Researcher: The target is a YceI family protein from Rahnella: MLRVFLFILSMSYASLSFSGTPEHYVINADRTTITLSWVMLSTHPSQANLSQVSGDAFLDHQQNMQNHIDVRIPVSSLEASNLLLTHQLKSSMFFDENRYPWVTFTSQKVTQSGNGQFKIFGMLTIKNIQRPVVLDAVMNDASAKSLILHAHTAISRSAFAMDSLLSLVGDTINIDIDIAAQPYKA

The starting minibinder is: MSEEEKKRKKFIKILAKAVKKFIKKAKKKINELGENGEISKEQRKEMKKLLYSLGELAFVLLVRLE

Folding the sequences together gives this model.
Amino acid sequence: MLRVFLFILSMSYASLSFSGTPEHYVINADRTTITLSWVMLSTHPSQANLSQVSGDAFLDHQQNMQNHIDVRIPVSSLEASNLLLTHQLKSSMFFDENRYPWVTFTSQKVTQSGNGQFKIFGMLTIKNIQRPVVLDAVMNDASAKSLILHAHTAISRSAFAMDSLLSLVGDTINIDIDIAAQPYKA
Amino acid sequence: MSEEEKKRKKFIKILAKAVKKFIKKAKKKINELGENGEISKEQRKEMKKLLYSLGELAFVLLVRLE
């Protein structure tokens, strides 16, 4: 495989340099979770989980600026602490599942701080609203068979038109992301 | 915004503040009972779980009024 790649480069584009081909990983939904948390009533953390996460990561270990991550999350997978809150969060007052069944994230820039630490800049889409976000991520050294990514960010729920009763539930939603992905196999 | 809508939102704000104050006071009392030995660690955990569930239900109801 490597010898064929080098041969093609030498024959076709003698004056051009190529980066290595980015490694392609596919998100493993069974091992991937996203946790939303907030402070309820200024007294305790409350949370909801999102699952059935799909998407792709393209990683170039030599050129971090070519890294790209796309994530899709069905709103139907949202589960809060009880059925009434779960139903309310899926309603038109919040995620509005009936009209906007998907939450998506598309990366725009990935920078590395060293020791597997990254900042992932991208666009988060909830409902019909798209906002820039920055994820603070740590990638554990994965075997050739898997990739593990832990990421954190915080968003303003009012920025996504989810601003009911800010006096009871604060504006800040913390997002903790635990992604497992495996190499794509054609 | 109509006068009727303004009155409803003000009433909901007052209720929200009262609910938050009640939950905070109840939490503090539950912690005091646990610290002075009147309830066990397990009882304190269960009472807080119940209290927080009540708070979440109150949030659900108040959002629907808004």

Modeller: All structures and changes in binding described here are predicted, not measured.

Researcher: The first round is A16D+V19S+F59L. Binder Ala16 touches target Leu168, Val19 has no steady contact, and Phe59 sits among target Met40, Leu85, Phe94, Leu165, Leu168 and Val169. What outcome would you anticipate?

Modeller: A decline in predicted binding, with no reliable placement of the binder. A smaller side chain and a new charge probably suit this hydrophobic patch poorly. The starting design stays.

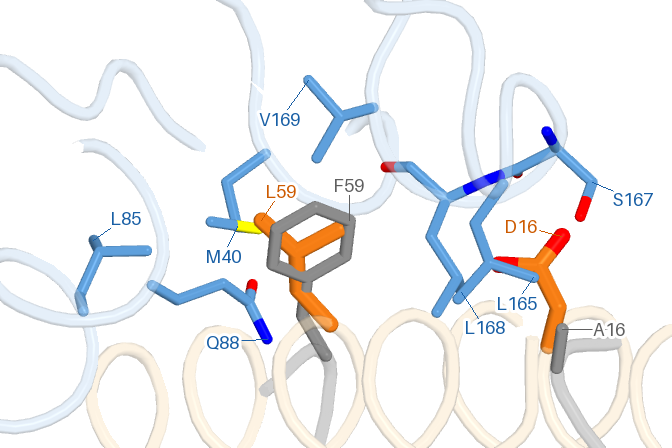
F59L and A16D are overlaid on the earlier pose near target Met40, Leu85 and Leu168, with old side chains gray, new ones orange and target residues blue. Here and below, any dashes link polar atoms that lie close in one sampled model; the text follows the consensus of the predictions, so the two can differ.

Researcher: Binder Lys27 hydrogen-bonds to target Thr43's backbone, while Ser53 has no steady partner. Does K27E+S53Q gain or lose affinity?

Modeller: It gains predicted affinity and becomes the best design so far. Glu27 only grazes Thr43 and Gln53 stays free. Binder Leu57 picks up target Leu84, while binder Ile23 loses Thr43. These contacts don't clearly explain the gain.

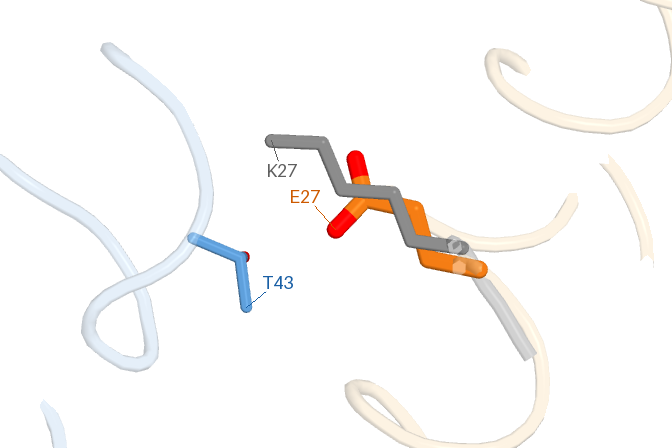
K27E is shown beside target Thr43.

Researcher: Binder Lys24, in the first helix, rests against target Thr43. Is K24R beneficial?

Modeller: No, it is predicted to be inconsequential here and is dropped. Arginine keeps the same charge and the same contact.

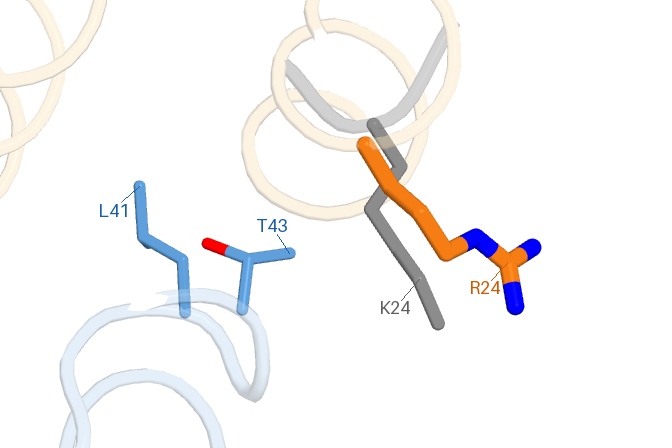
K24R is shown with target Leu41 and Thr43.

Researcher: Binder Ile12 and Glu27 graze target Leu165 and Thr43 respectively. The binder's terminal Glu66 hydrogen-bonds to target Ser164 and touches Leu165. How would you categorise I12M+E27K+E66I?

Modeller: Strongly affinity-reducing in the prediction, so it is discarded. No convincing complex emerges. Losing Glu66's hydrogen bond may matter, but the changes aren't separated.

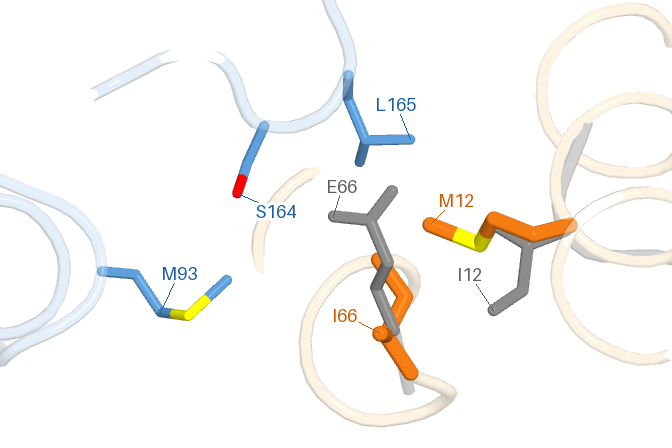
E66I and I12M are overlaid on the earlier pose near target Met93, Ser164 and Leu165.

Researcher: In the binder's second helix, Gly55 grazes target Leu41. Glu56 touches target Met40 and hydrogen-bonds to Ser46, Ser81 and Asn82, while Val63 contacts target Gln88, Met93, Phe94, Ser164 and Leu165. Classify G55E+E56S+V63T.

Modeller: Affinity-enhancing, as modelled, and carried forward. Glu55 lies against target Met40, Leu41 and Ser42, hydrogen-bonding to the latter two's backbone and Ser42's hydroxyl. Ser56 keeps the Asn82 bond and touches target Leu85, and Thr63 bonds to Gln88, as does binder Arg64. The new bonds plausibly outweigh those lost.

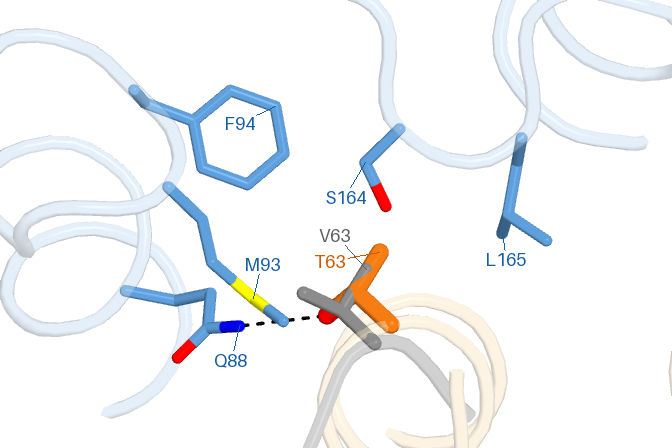
V63T is shown with target Gln88, Phe94, Ser164 and Leu165.

Researcher: Binder Ile12 now has no steady contact. Does I12V improve complementarity?

Modeller: No, predicted binding is about the same, and the change is left out. Valine only skims target Leu165, probably too lightly to matter.

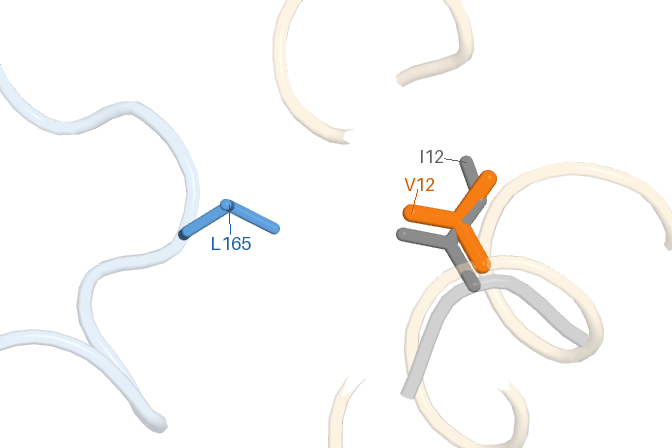
I12V is shown beside target Leu165.

Researcher: Binder Glu66 now hydrogen-bonds to both target Ser164 and the Leu165 backbone. What would you expect from E66L?

Modeller: A large predicted decline, with no dependable binding position, so Glu66 stays. Leucine's side chain can make neither bond, which suggests they anchor the binder's tail.

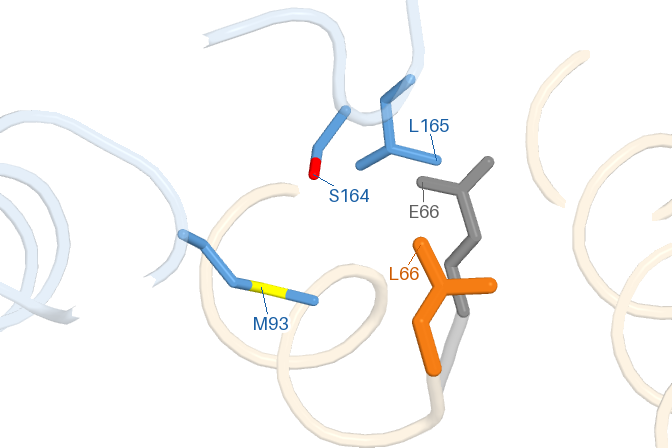
E66L is shown with target Met93, Ser164 and Leu165.

Researcher: Binder Glu55, Ser56 and Thr63 bond to the target's Leu41–Ser42 loop, Asn82 and Gln88 respectively, and Val60 touches target Leu84, Leu85 and Gln88. Does affinity rise or fall with E55V+S56H+V60M+T63I?

Modeller: Computed affinity falls sharply, and nothing is kept. The binder cannot be placed reliably, perhaps because hydrogen bonds disappear while larger side chains crowd the interface.

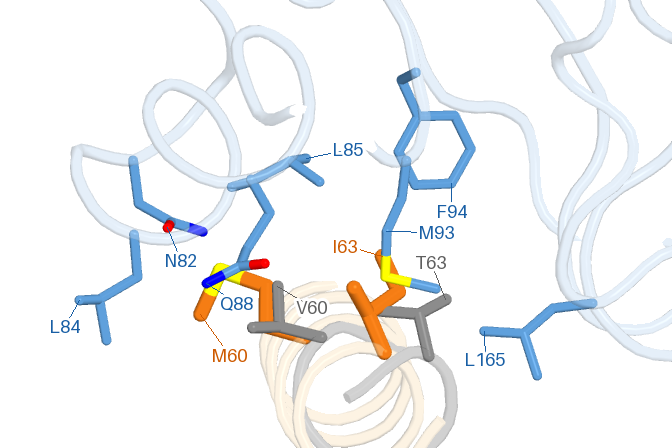
T63I and V60M are shown with target Leu84, Leu85, Gln88 and Phe94.

Researcher: Binder Glu55 bonds to target Leu41 and Ser42, and Glu66 to target Ser164 and Leu165. Does E55M+E66M help engagement?

Modeller: No, it is predicted to be detrimental and is set aside. Met55 touches target Met40, Leu41 and Leu168, and Met66 touches Leu165, but the glutamates' hydrogen bonds are gone. Hydrophobic contact apparently doesn't replace them.

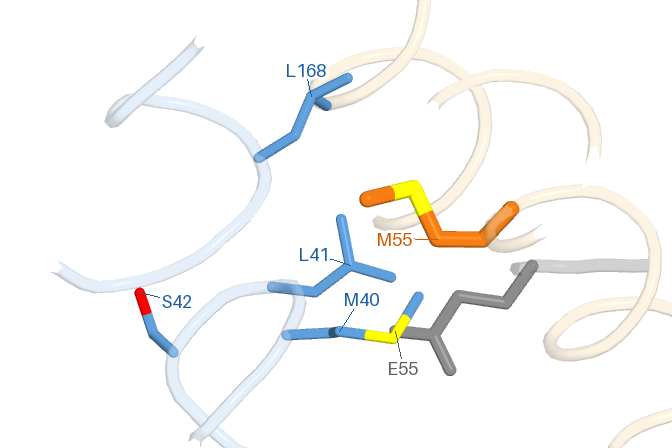
E55M is shown with target Met40, Leu41, Ser42 and Leu168.

Researcher: Binder Lys24 now just brushes target Leu41 and Thr43, while Phe59 nestles among target Met40, Leu85, Phe94, Leu165 and Val169. Which category fits K24V+F59H?

Modeller: Strongly affinity-reducing, by prediction, and not retained. Val24 has no steady contact, and His59 keeps only Met40. A smaller, polar ring in that hydrophobic pocket is the likely problem, though Val24 may contribute.

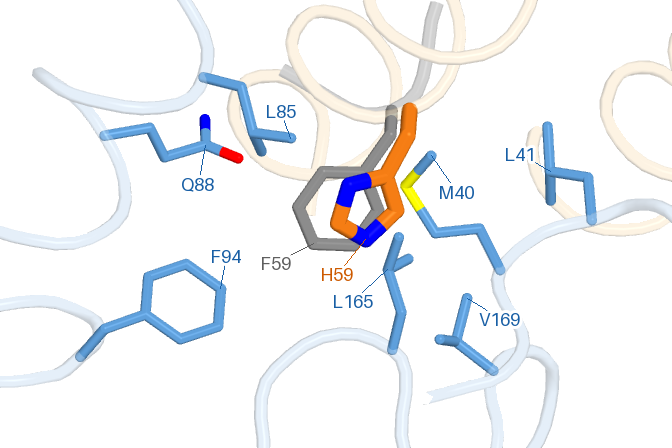
F59H is shown with target Met40, Leu85, Phe94, Leu165 and Val169.

Researcher: Binder Ser56 hydrogen-bonds to target Asn82, and Thr63 to target Gln88. How would you class S56A+T63A?

Modeller: It reduces predicted affinity, so both residues stay as they were. Ala56 still touches target Leu85, but Ala63 scarcely reaches the target. Losing both hydroxyls and some packing probably explains it.

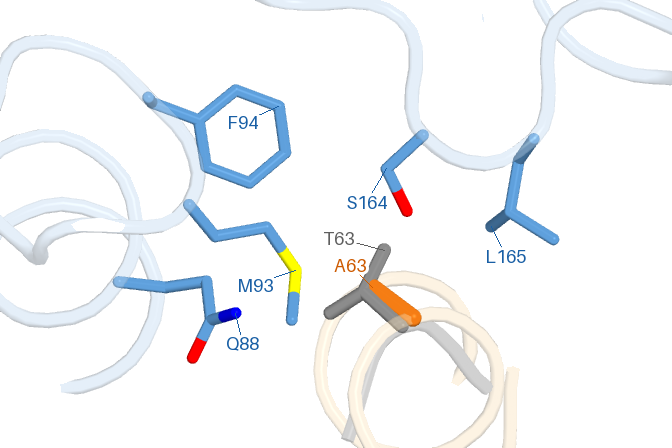
T63A is shown with target Gln88, Phe94, Ser164 and Leu165.

Researcher: Binder Glu55 holds the target's Met40–Ser42 loop, and Ala58 grazes target Leu41. Does E55K+A58E improve the fit?

Modeller: No, modelled binding is much worse, and the pair is dropped. No clear arrangement emerges. Lysine cannot accept hydrogen bonds as glutamate does, and Glu58 may sit poorly beside a leucine.

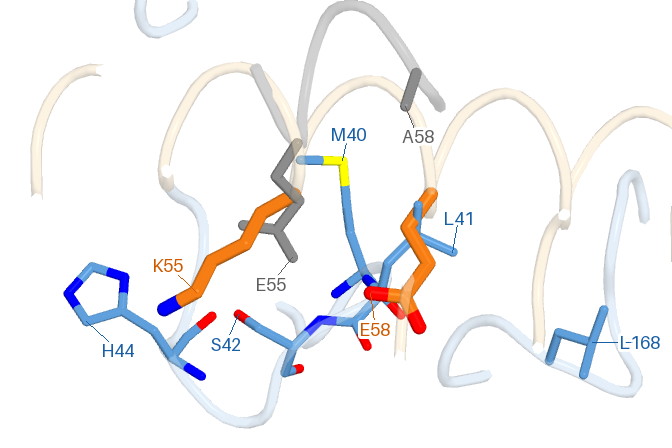
E55K and A58E are overlaid on the earlier pose near target Met40, Leu41 and Ser42.

Researcher: Binder Lys24 still only brushes target Leu41 and Thr43. What do you anticipate from K24R on this design?

Modeller: A large predicted improvement, giving the best design so far. Arg24 hydrogen-bonds to Leu41's backbone and lies against target Ser42 and Thr43, while binder Tyr52 also reaches Ser42. The same change is neutral before G55E+E56S+V63T, so perhaps Glu55 positions this loop within arginine's reach.

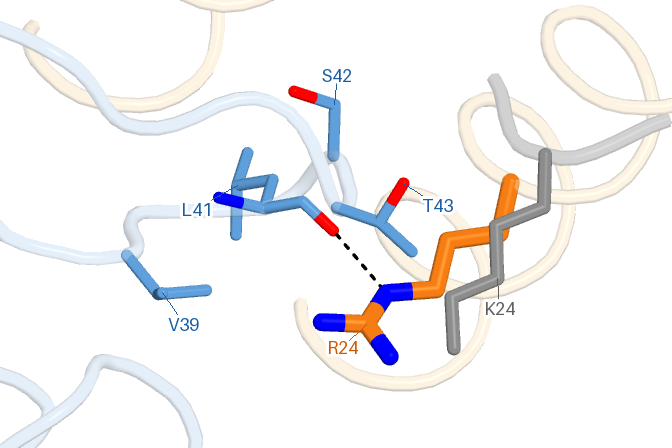
K24R is shown with target Val39, Leu41, Ser42 and Thr43.

Researcher: Binder Ala16 skims target Leu165 and Leu168, and Lys20 touches target Leu41 and bonds to Leu168's backbone. Glu55 and Ser56 bond to the target's Leu41–Ser42 loop and Asn82. Does A16G+K20H+E55R+S56I gain or lose affinity?

Modeller: It loses much predicted affinity and is discarded. Its placement is uncertain. Replacing several hydrogen-bonding residues together is a plausible cause.

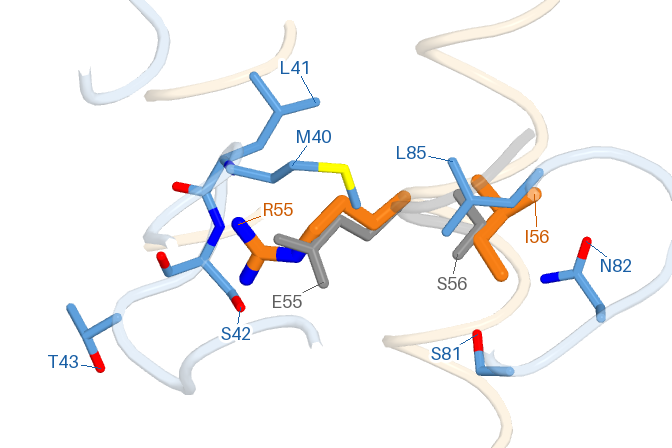
E55R and S56I are overlaid on the earlier pose near target Leu41, Ser42, Asn82 and Leu85.

Researcher: Binder Ile12 and Glu38 lack steady contacts, Lys13 grazes target Ser167 and Leu168, and Ala16 grazes target Leu165 and Leu168. Is I12V+K13M+A16G+E38T beneficial?

Modeller: Yes, predicted binding improves, and all are carried forward. Met13 settles against Leu168, Val12 and Gly16 make only glancing contact, and Thr38 stays free. Methionine's hydrophobic contact is a plausible reason, though no variant isolates it.

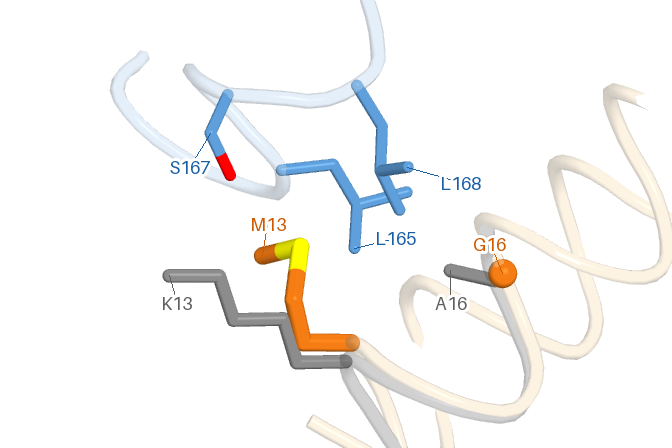
K13M and A16G are shown with target Leu165, Ser167 and Leu168.

Researcher: Binder Arg24 and Glu55 bond to target Leu41 and Ser42, Glu27 now bonds to target Thr43 and His44, and Ala58 grazes target Leu41. Categorise R24P+E27M+E55Q+A58G.

Modeller: Strongly affinity-reducing, as computed, and not kept. There is no trustworthy complex. The hydrogen-bond network probably unravels, and proline and glycine may also destabilise the helices.

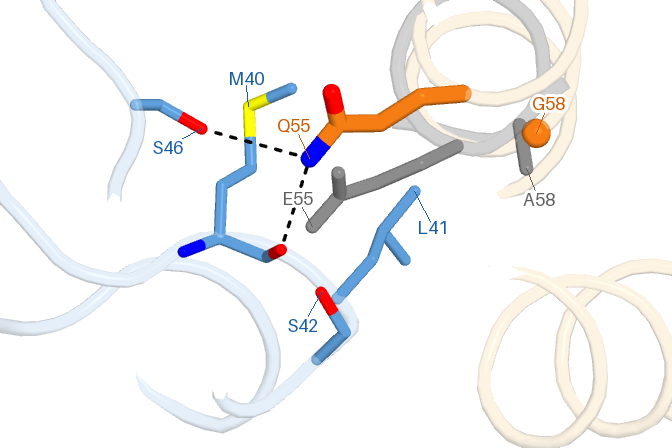
E55Q and A58G are shown with target Met40, Leu41, Ser42 and Ser46.

Researcher: Binder Met13 touches target Leu168, while Arg24 and Glu27 bond along the target's Leu41–His44 backbone. How does M13D+R24G+E27H classify?

Modeller: It greatly reduces predicted affinity and is dropped. Asp13 bonds to target Ser167, but Gly24 loses contact and His27 only skims target Ser42. The new bond apparently cannot offset the weakened hold on that loop.

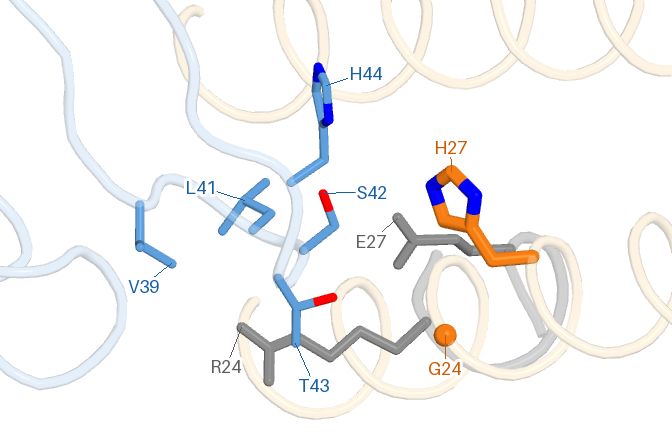
R24G and E27H are shown with target Leu41, Ser42, Thr43 and His44.

Researcher: Binder Glu3 has no steady contact, and Leu57 just reaches target Leu84. Does E3K+L57Y improve complementarity?

Modeller: No, predicted binding is essentially unchanged, and neither change is kept. Lys3 stays free, while Tyr57 rests on target Asn82 and Leu84, so added contact need not bring a gain.

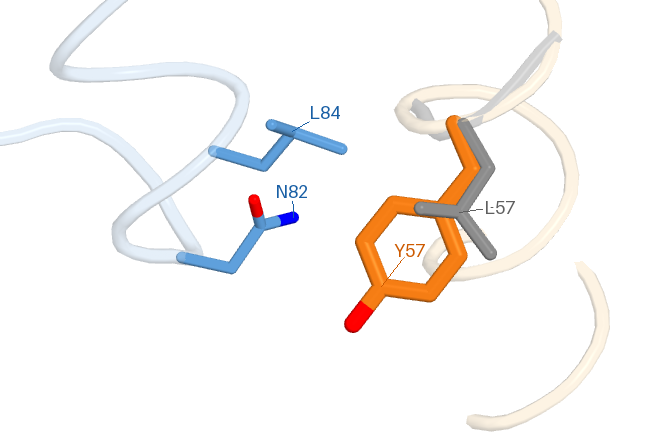
L57Y is shown with target Asn82 and Leu84.

Researcher: Which design is best overall?

Modeller: The one carrying I12V+K13M+A16G+K24R+K27E+E38T+S53Q+G55E+E56S+V63T. It has a confidently modelled interface and is predicted to bind far better than the start: MSEEEKKRKKFVMILGKAVKKFIRKAEKKINELGENGTISKEQRKEMKKLLYQLESLAFVLLTRLE

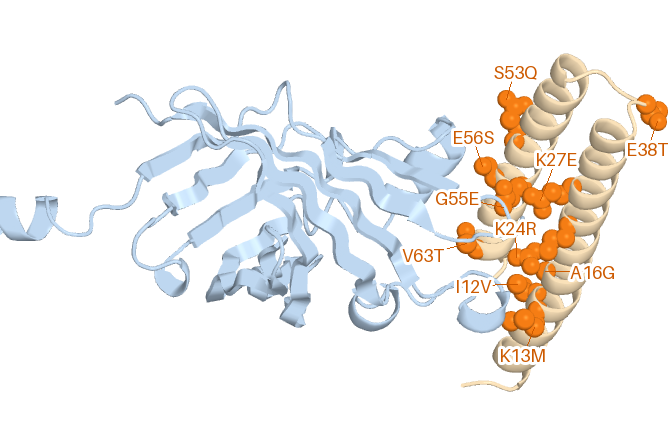
The whole final complex is shown with the target pale blue, the binder pale orange and side chains that differ from the start as orange spheres.

Researcher: What does this target want from a binder?

Modeller: The predictions favor a hydrophobic centre surrounded by hydrogen bonds. Binder Phe59 fills the pocket formed by target Met40, Leu85, Phe94, Leu165 and Val169, while binder Val60 and Met13 cover nearby leucines.

The target's Leu41–His44 loop offers backbone hydrogen bonds, met by binder Glu55, Glu27 and Arg24, though arginine's benefit depends on its surroundings. Small hydroxyl side chains at binder positions 56 and 63 suit target Asn82 and Gln88, and binder Glu66 ties the tail to target Ser164 and Leu165.

The predictions argue against hydrophobic replacements for Glu66. From combined changes, and so less certainly, they also disfavor hydrophobic or positive residues at binder position 55, smaller or polar ones at 59, proline or glycine at 24, and removing the hydroxyls at 56 and 63.